Student: The target is a PadR family transcriptional regulator from Armatimonadota, with this sequence: MARELPRNDIPVFVLAVLESGPAHGYAIAREIDRRCDGGLVLRDGALYPALRALEDDGLIVGEWQPSTESGGPPRKTYRLTDEGKLEATRRATLWRSYAKNVERILGTLGGQDAEPAI

The binder is a nanobody, which starts as: EVQLLESGGGEVQPGGSLRLSCAASGFTVSSYLMSWYRQAPGKQREWVSTIDAGGKLIYAESVKGRFTISRDNAKNTLYLQMSSLRAEDTAVYYCAKLKDGAYETQNEDNYYWGQGTLVTVKP

Here is the predicted structure of the unmutated complex.
């Protein structure tokens, strides 16, 4: 069952995608959708506030691609700043530690009833 | 309700100047990506200039150095100062606002559009 991505987690997902290289907003959204593979859904309108907040905090920067043909608008490509690279690692580490602690608290609750076949 | 009302168009001689205005309501101009486009008769709509929410100014190569985009937060108005006008600048000029949550700037369906104001540069 697909669930909406929590808004508080979207900024770290953006940082994770941009660690692989610069991307414009549509490409970021598609990559988040691809990595979630139907498990979580990125709703339209949830990404742009995260991009704004990360840019305001100096963690990413948007650069407009030069126009190559008359009549076509540019795209805004985002990349991590040096501070953004450090923060991406810090947030990912904290998230993974949190996830491990949640697994410890849950124990076998919600686990499989029988031995996994696959 | 988002509304965009362009004004300031008219006839001008080559080399002349005009200032276009776009009075906005229903949103704060300085908080959003705003653009100017133009459309000559029988041609596709052409991007002219953009000011993003952070205040970065971007221009099409055909107008760079001649046109200046700006905004006035107190009047909630977007401007396009045009100078050194040429016959090929003759077009209906449109003010455009990128929709909330949109991040693809190259899709015209992602914008709200004004009604346009006609600029005619006489031969």
């Amino acid at each position: 069952m697909a669930r909406e991505l929590p808004r508080n987690d979207i900024p770290v997902f953006v940082l994770a995608v941009l660690e692989s290289g610069p991307a414009h907003g549509y490409a970021i959204a598609r990559e988040i959708d691809r990595r979630c593979d139907g498990g979580l859904v990125l709703r339209d309108g949830a990404l742009y506030p995260a991009l704004r907040a990360l840019e305001d905090d100096g963690l990413i920067v948007g650069e407009w691609q030069p126009s190559t043909e008359s009549g076509g608008p540019p795209r805004k490509t985002y990349r991590l700043t040096d501070e953004g690279k450090l923060e991406a690692t810090r947030r990912a580490t904290l998230w993974r530690s949190y996830a491990k602690n949640v697994e410890r608290i849950l124990g076998t609750l919600g686990g499989q009833d029988a031995e996994p076949a696959i | 309700e988002v509304q965009l009302l362009e004004s300031g168009g008219g006839e001008v001689q080559p080399g002349g100047s005009l200032r276009l205005s776009c009075a906005a309501s229903g949103f704060t101009v300085s908080s959003y990506l705003m653009s100017w486009y133009r459309q000559a008769p029988g041609k596709q709509r052409e991007w002219v200039s953009t000011i993003d929410a952070g205040g970065k100014l971007i221009y099409a190569e055909s107008v760079k150095g001649r046109f200046t985009i700006s905004r006035d937060n107190a009047k909630n108005t977007l401007y396009l100062q045009m100078s050194s006008l040429r016959a090929e600048d003759t077009a209906v000029y449109y003010c455009a606002k990128l929709k909330d949550g949109a991040y693809e700037t190259q899709n015209e369906d992602n914008y709200y559009w004004g009604q346009g104001t006609l600029v005619t540069v006489k031969p």

Where do they meet?

Tutor: The site includes the target's strand residues Trp64, Arg75 and Lys76, a loop carrying Pro73 and Pro74, and neighbouring helices. The nanobody reaches it with all three CDR loops and some framework. Numbering is sequential along each chain, with no antibody scheme. All structures and binding effects here are computed, not measured.

Student: The first round changes the binder's aspartate 52 to threonine, in CDR2. What happens?

Tutor: It ranks better and is carried forward. Asp52 makes a hydrogen bond to the target's Trp64 and a salt bridge to its Lys76. Thr52 gives up both but still rests against Trp64. The pose shifts, bringing the binder's Thr50 and Thr105 against the target's loop prolines, so a better overall fit may outweigh the lost polar bonds.

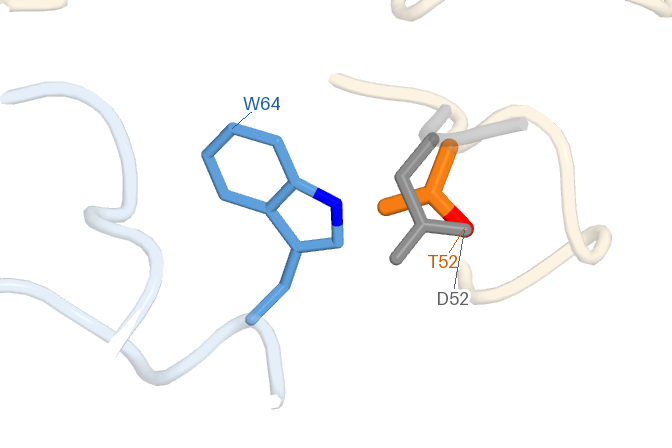
Aspartate 52 to threonine beside the target's Trp64, with the old side chain gray, the new one orange and the target blue. These views use one predicted model apiece and draw its polar contacts as dashes; the discussion ignores those that don't recur across predictions.

Student: What about threonine 105 to histidine, in CDR3?

Tutor: That ranks far worse, so threonine stays. Thr105 lies against the target's Trp64 and Pro73 and hydrogen-bonds to the backbone of Pro74. With histidine, the binder cannot be placed reliably. The ring may be too large for the space.

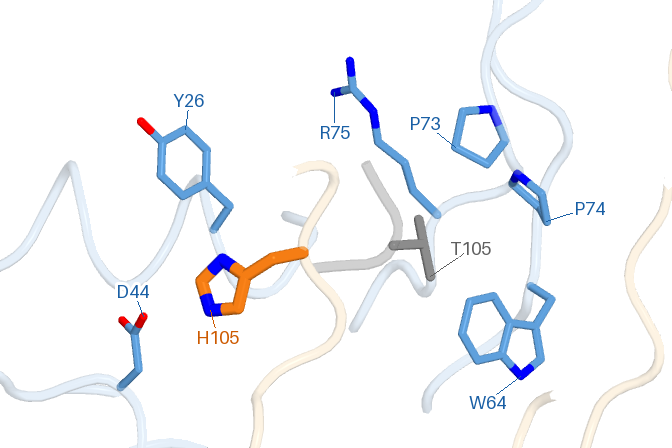
Threonine 105 to histidine, with target residues including Trp64, Pro73 and Pro74.

Student: And glycine 101 to threonine together with threonine 105 to glutamate?

Tutor: The pair is predicted to bind far worse and is dropped. Binder position 101 only grazes the target's Tyr48 either way. Glu105 touches the target's Trp64 and Arg75 but loses threonine's hold on the prolines. I suspect the longer, charged side chain, though this round cannot separate the changes.

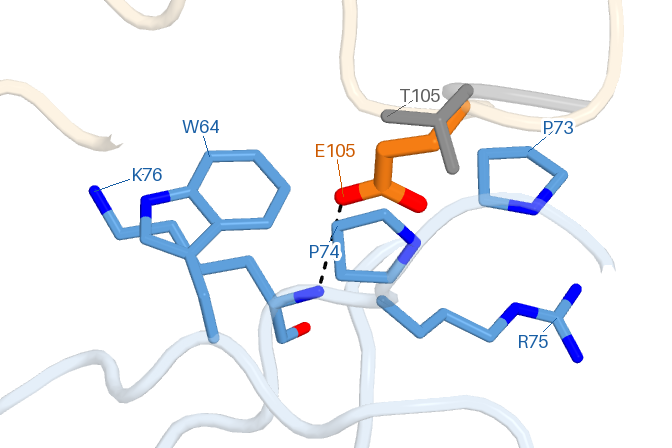
Threonine 105 to glutamate, with the target's Trp64 and Pro73 through Lys76.

Student: Next come glycine 101 to serine and alanine 102 to tyrosine, both in CDR3.

Tutor: Together they rank better, and both join the best design so far. Ala102 has no lasting contact, whereas Tyr102 nestles against the target's Tyr48, Leu51, Arg52 and Tyr78 and hydrogen-bonds to Glu55. A broad ring with a polar tip suits such a mixed surface. The binder's Asp100 also gains a salt bridge to the target's Arg52. Ser101 makes only glancing contact, so tyrosine is the likelier contributor.

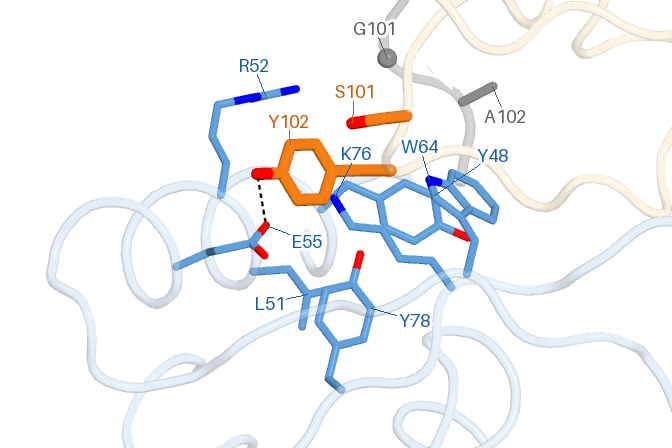
Glycine 101 to serine and alanine 102 to tyrosine, with target residues including Tyr48, Arg52, Glu55 and Tyr78.

Student: How does threonine 105 to tyrosine fare?

Tutor: It ranks far worse and is not kept. Tyr105 meets the target's Tyr26 instead of Trp64 and the prolines, and the binder's Gln106 loses its bond to the target's Pro73 backbone. The bulky ring seems to dislodge this stretch of CDR3.

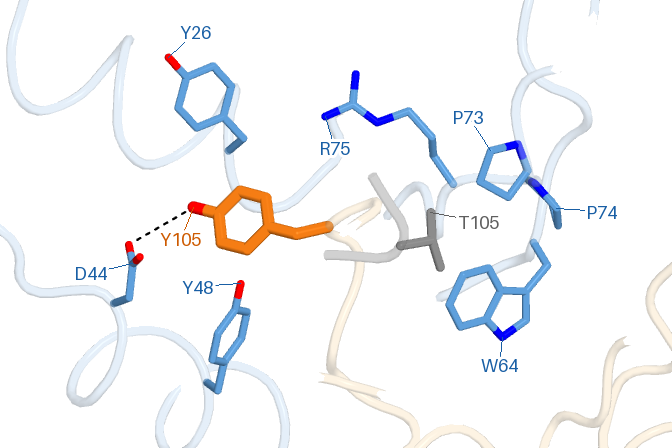
Threonine 105 to tyrosine, with target residues including Tyr26, Trp64 and Pro73.

Student: Suppose we change threonine 105 to glutamine and glutamine 106 to tyrosine.

Tutor: Predicted binding is far worse, so neither is kept. Tyr106 retains the bond to the target's Pro73 backbone and adds contacts with its Ser67 and Gly72. Gln105 still touches the target's Trp64 but loses both prolines. That loss may dominate, although either change could be responsible.

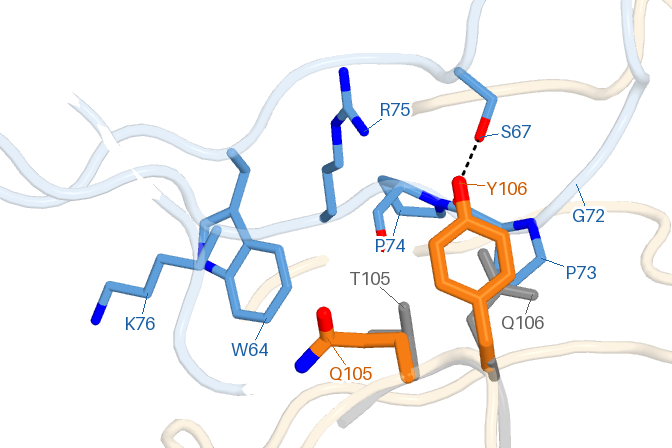
Threonine 105 to glutamine and glutamine 106 to tyrosine, with target residues including Trp64, Ser67 and Pro73.

Student: What does serine 101 to threonine do?

Tutor: It ranks about the same, and serine stays. Thr101 turns a faint contact with the target's Lys76 into a hydrogen bond, without evident benefit. Its tolerance here adds to the suspicion that glutamate was the trouble in the earlier pair.

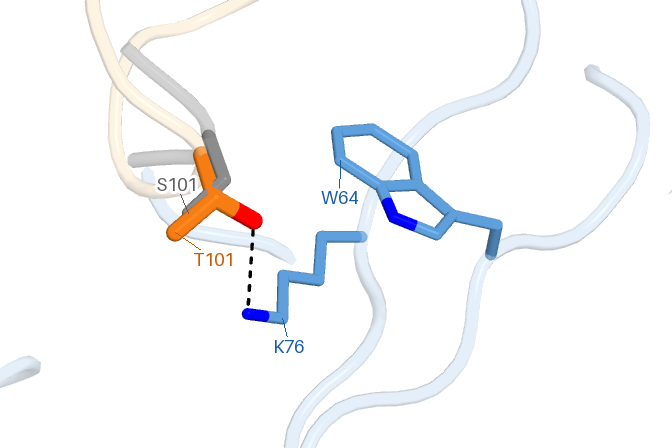
Serine 101 to threonine, with the target's Trp64 and Lys76.

Student: And isoleucine 58 to phenylalanine, in CDR2?

Tutor: This ranks better and becomes the best design so far. Ile58 touches the target's Pro66 and Pro74; Phe58 keeps both and also reaches its Trp64 and Gln65. Aromatic rings sit well against proline and tryptophan, so fuller coverage of this patch probably explains the gain.

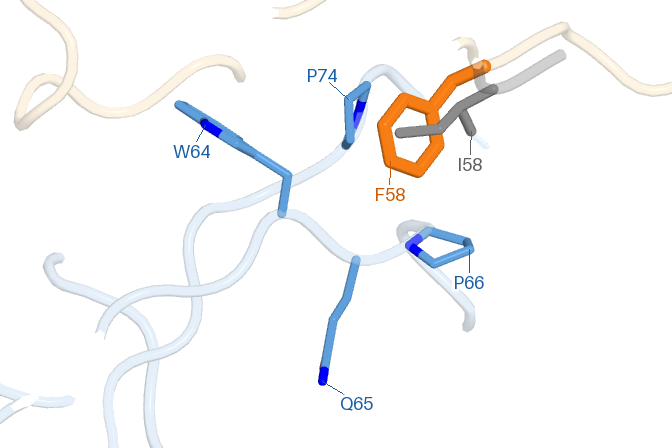
Isoleucine 58 to phenylalanine, with the target's Trp64, Gln65, Pro66 and Pro74.

Student: What about aspartate 100 to tyrosine with glutamate 104 to alanine, in CDR3?

Tutor: That design ranks far worse, so both acids stay. Asp100 pairs with the target's Arg52, while Glu104 pairs with its Arg75 and hydrogen-bonds to the backbone of Gly25 and Tyr26. Tyr100 finds no stable partner, and Ala104 merely brushes the target's Tyr48. Losing the charge pairing is a plausible cause, but each acid's share is unknown.

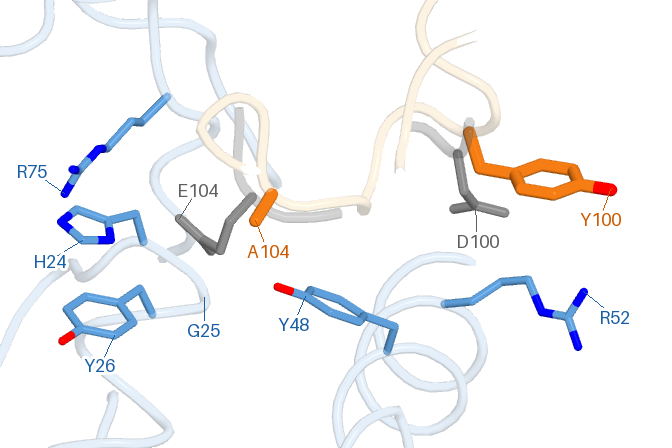
Aspartate 100 to tyrosine and glutamate 104 to alanine, with target residues including Gly25, Tyr26, Arg52 and Arg75.

Student: Back in the binder's CDR2, how about threonine 52 to arginine?

Tutor: It is predicted to bind far worse and is discarded. Thr52 sits against the target's Trp64, whereas the arginine variant has no dependable pose. A long, positive side chain might crowd that tryptophan or repel the target's Lys76.

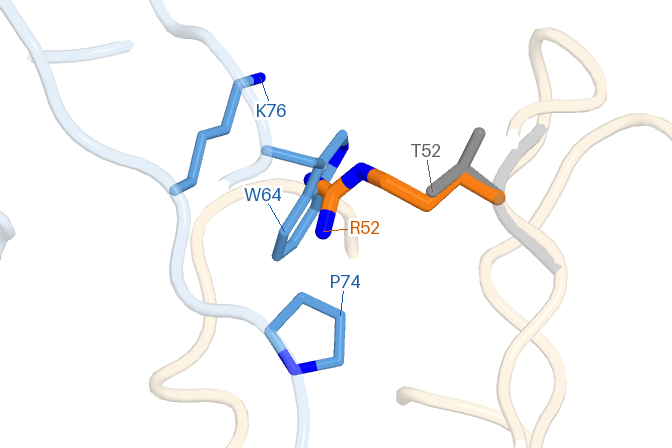
Threonine 52 to arginine, laid onto the earlier pose, with the target's Trp64, Pro74 and Lys76.

Student: The next round combines tyrosine 103 to leucine and threonine 105 to tyrosine.

Tutor: It ranks far worse, and neither change survives. Leu103 loses the packing against the target's Tyr48, and Tyr105 only skims the surface. The binder's Tyr102 also loses the target's Leu51 and Glu55. Tyrosine at 105 is already costly alone, so leucine need not be to blame.

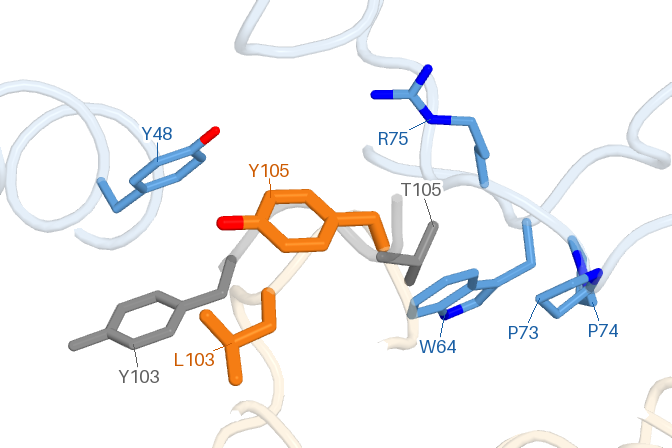
Tyrosine 103 to leucine and threonine 105 to tyrosine, with target residues including Tyr48, Trp64 and Arg75.

Student: What happens with tyrosine 102 to glutamine?

Tutor: The design ranks worse, so tyrosine remains. Gln102 holds none of the ring's contacts steadily, and the binder's Asp100 loses its salt bridge. This suggests that Tyr102 both covers the target's helix and steadies its CDR3 neighbours.

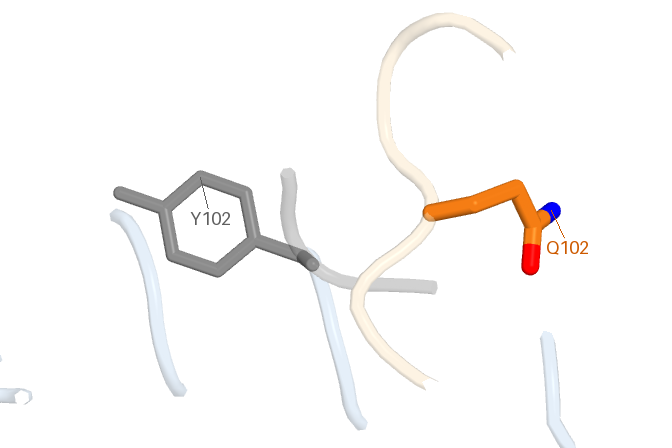
Tyrosine 102 to glutamine, with no target residue close enough to draw.

Student: And glutamine 106 to asparagine?

Tutor: The ranking is essentially unchanged, and glutamine stays. Gln106 hydrogen-bonds to the target's Ser67 and Pro73 backbone, while the shorter Asn106 hardly reaches its Pro73 and Arg75. Those bonds apparently add little, perhaps because water can replace them.

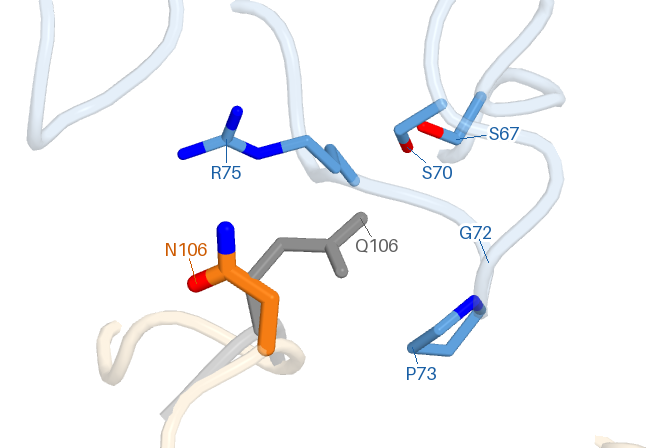
Glutamine 106 to asparagine, with target residues including Ser67, Pro73 and Arg75.

Student: How does threonine 105 to tryptophan compare?

Tutor: It ranks far worse than the best design so far and is set aside. Trp105 trades threonine's contacts for a slight touch on the target's Arg75, and the binder's Gln106 again loses its backbone bond. Excess bulk is once more the likely reason.

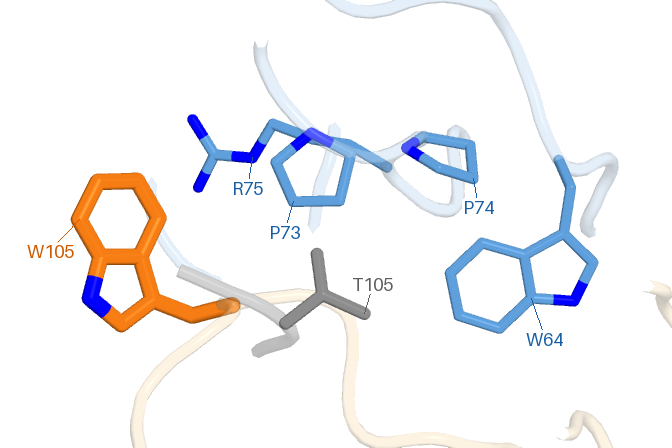
Threonine 105 to tryptophan, with the target's Trp64, Pro73, Pro74 and Arg75.

Student: And threonine 105 to alanine?

Tutor: It is predicted to bind about equally well, and threonine is retained. Ala105 still touches the target's Trp64 but lacks the contact with Pro73 and the bond to Pro74. Losing those therefore seems insufficient to explain the other replacements; small size appears to matter more.

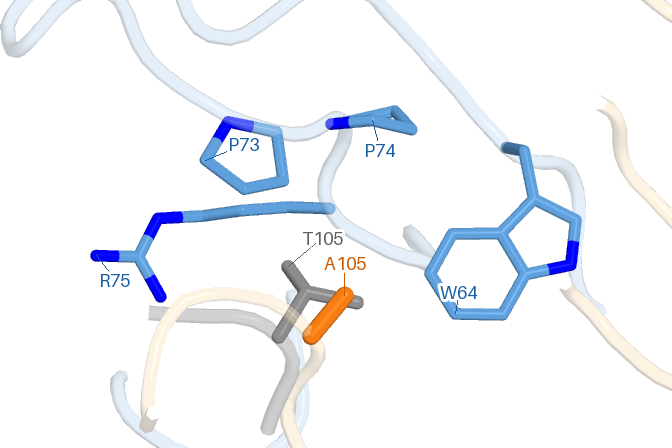
Threonine 105 to alanine, with the target's Trp64, Pro73, Pro74 and Arg75.

Student: What about tyrosine 103 to valine?

Tutor: The two rank about level, so tyrosine stays. Either side chain leans on the target's Tyr48, suggesting that this contact needs no aromatic ring.

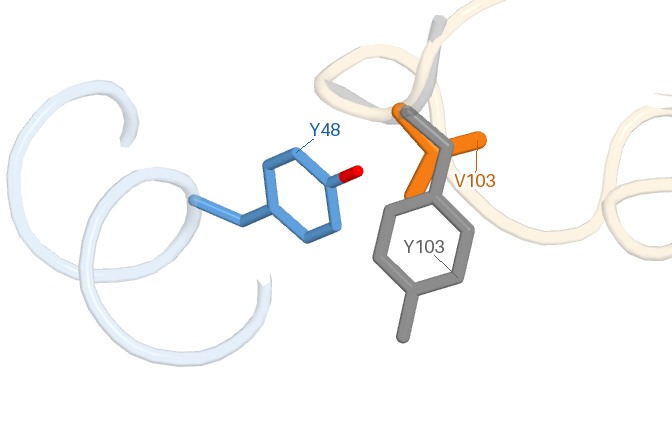
Tyrosine 103 to valine, with the target's Tyr48.

Student: Which design is best overall?

Tutor: The one combining aspartate 52 to threonine, isoleucine 58 to phenylalanine, glycine 101 to serine and alanine 102 to tyrosine. It ranks far better than the start, and its predicted interface is moderately confident.

Its sequence is: EVQLLESGGGEVQPGGSLRLSCAASGFTVSSYLMSWYRQAPGKQREWVSTITAGGKLFYAESVKGRFTISRDNAKNTLYLQMSSLRAEDTAVYYCAKLKDSYYETQNEDNYYWGQGTLVTVKP

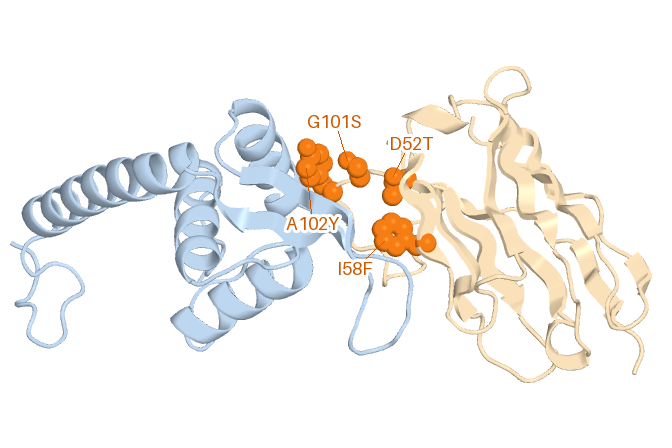
The whole complex, with the target pale blue, the binder pale orange and side chains that differ from the start as orange spheres.

Student: So what does this target want from a binder?

Tutor: The predictions favor close packing around the target's Trp64 and loop prolines, with the binder supplying phenylalanine at 58, a compact, neutral threonine at 52, and a small threonine or alanine at 105. Against the target's helix from Tyr48 to Glu55, they favor tyrosine at binder position 102. They also favor keeping the binder's acids at 100 and 104 opposite the target's arginines, though these are only changed together.

Binder positions 101, 103 and 106 tolerate some variation. The changes to avoid are arginine at 52, glutamine at 102, removing both acids and, most consistently, a side chain larger than threonine at 105.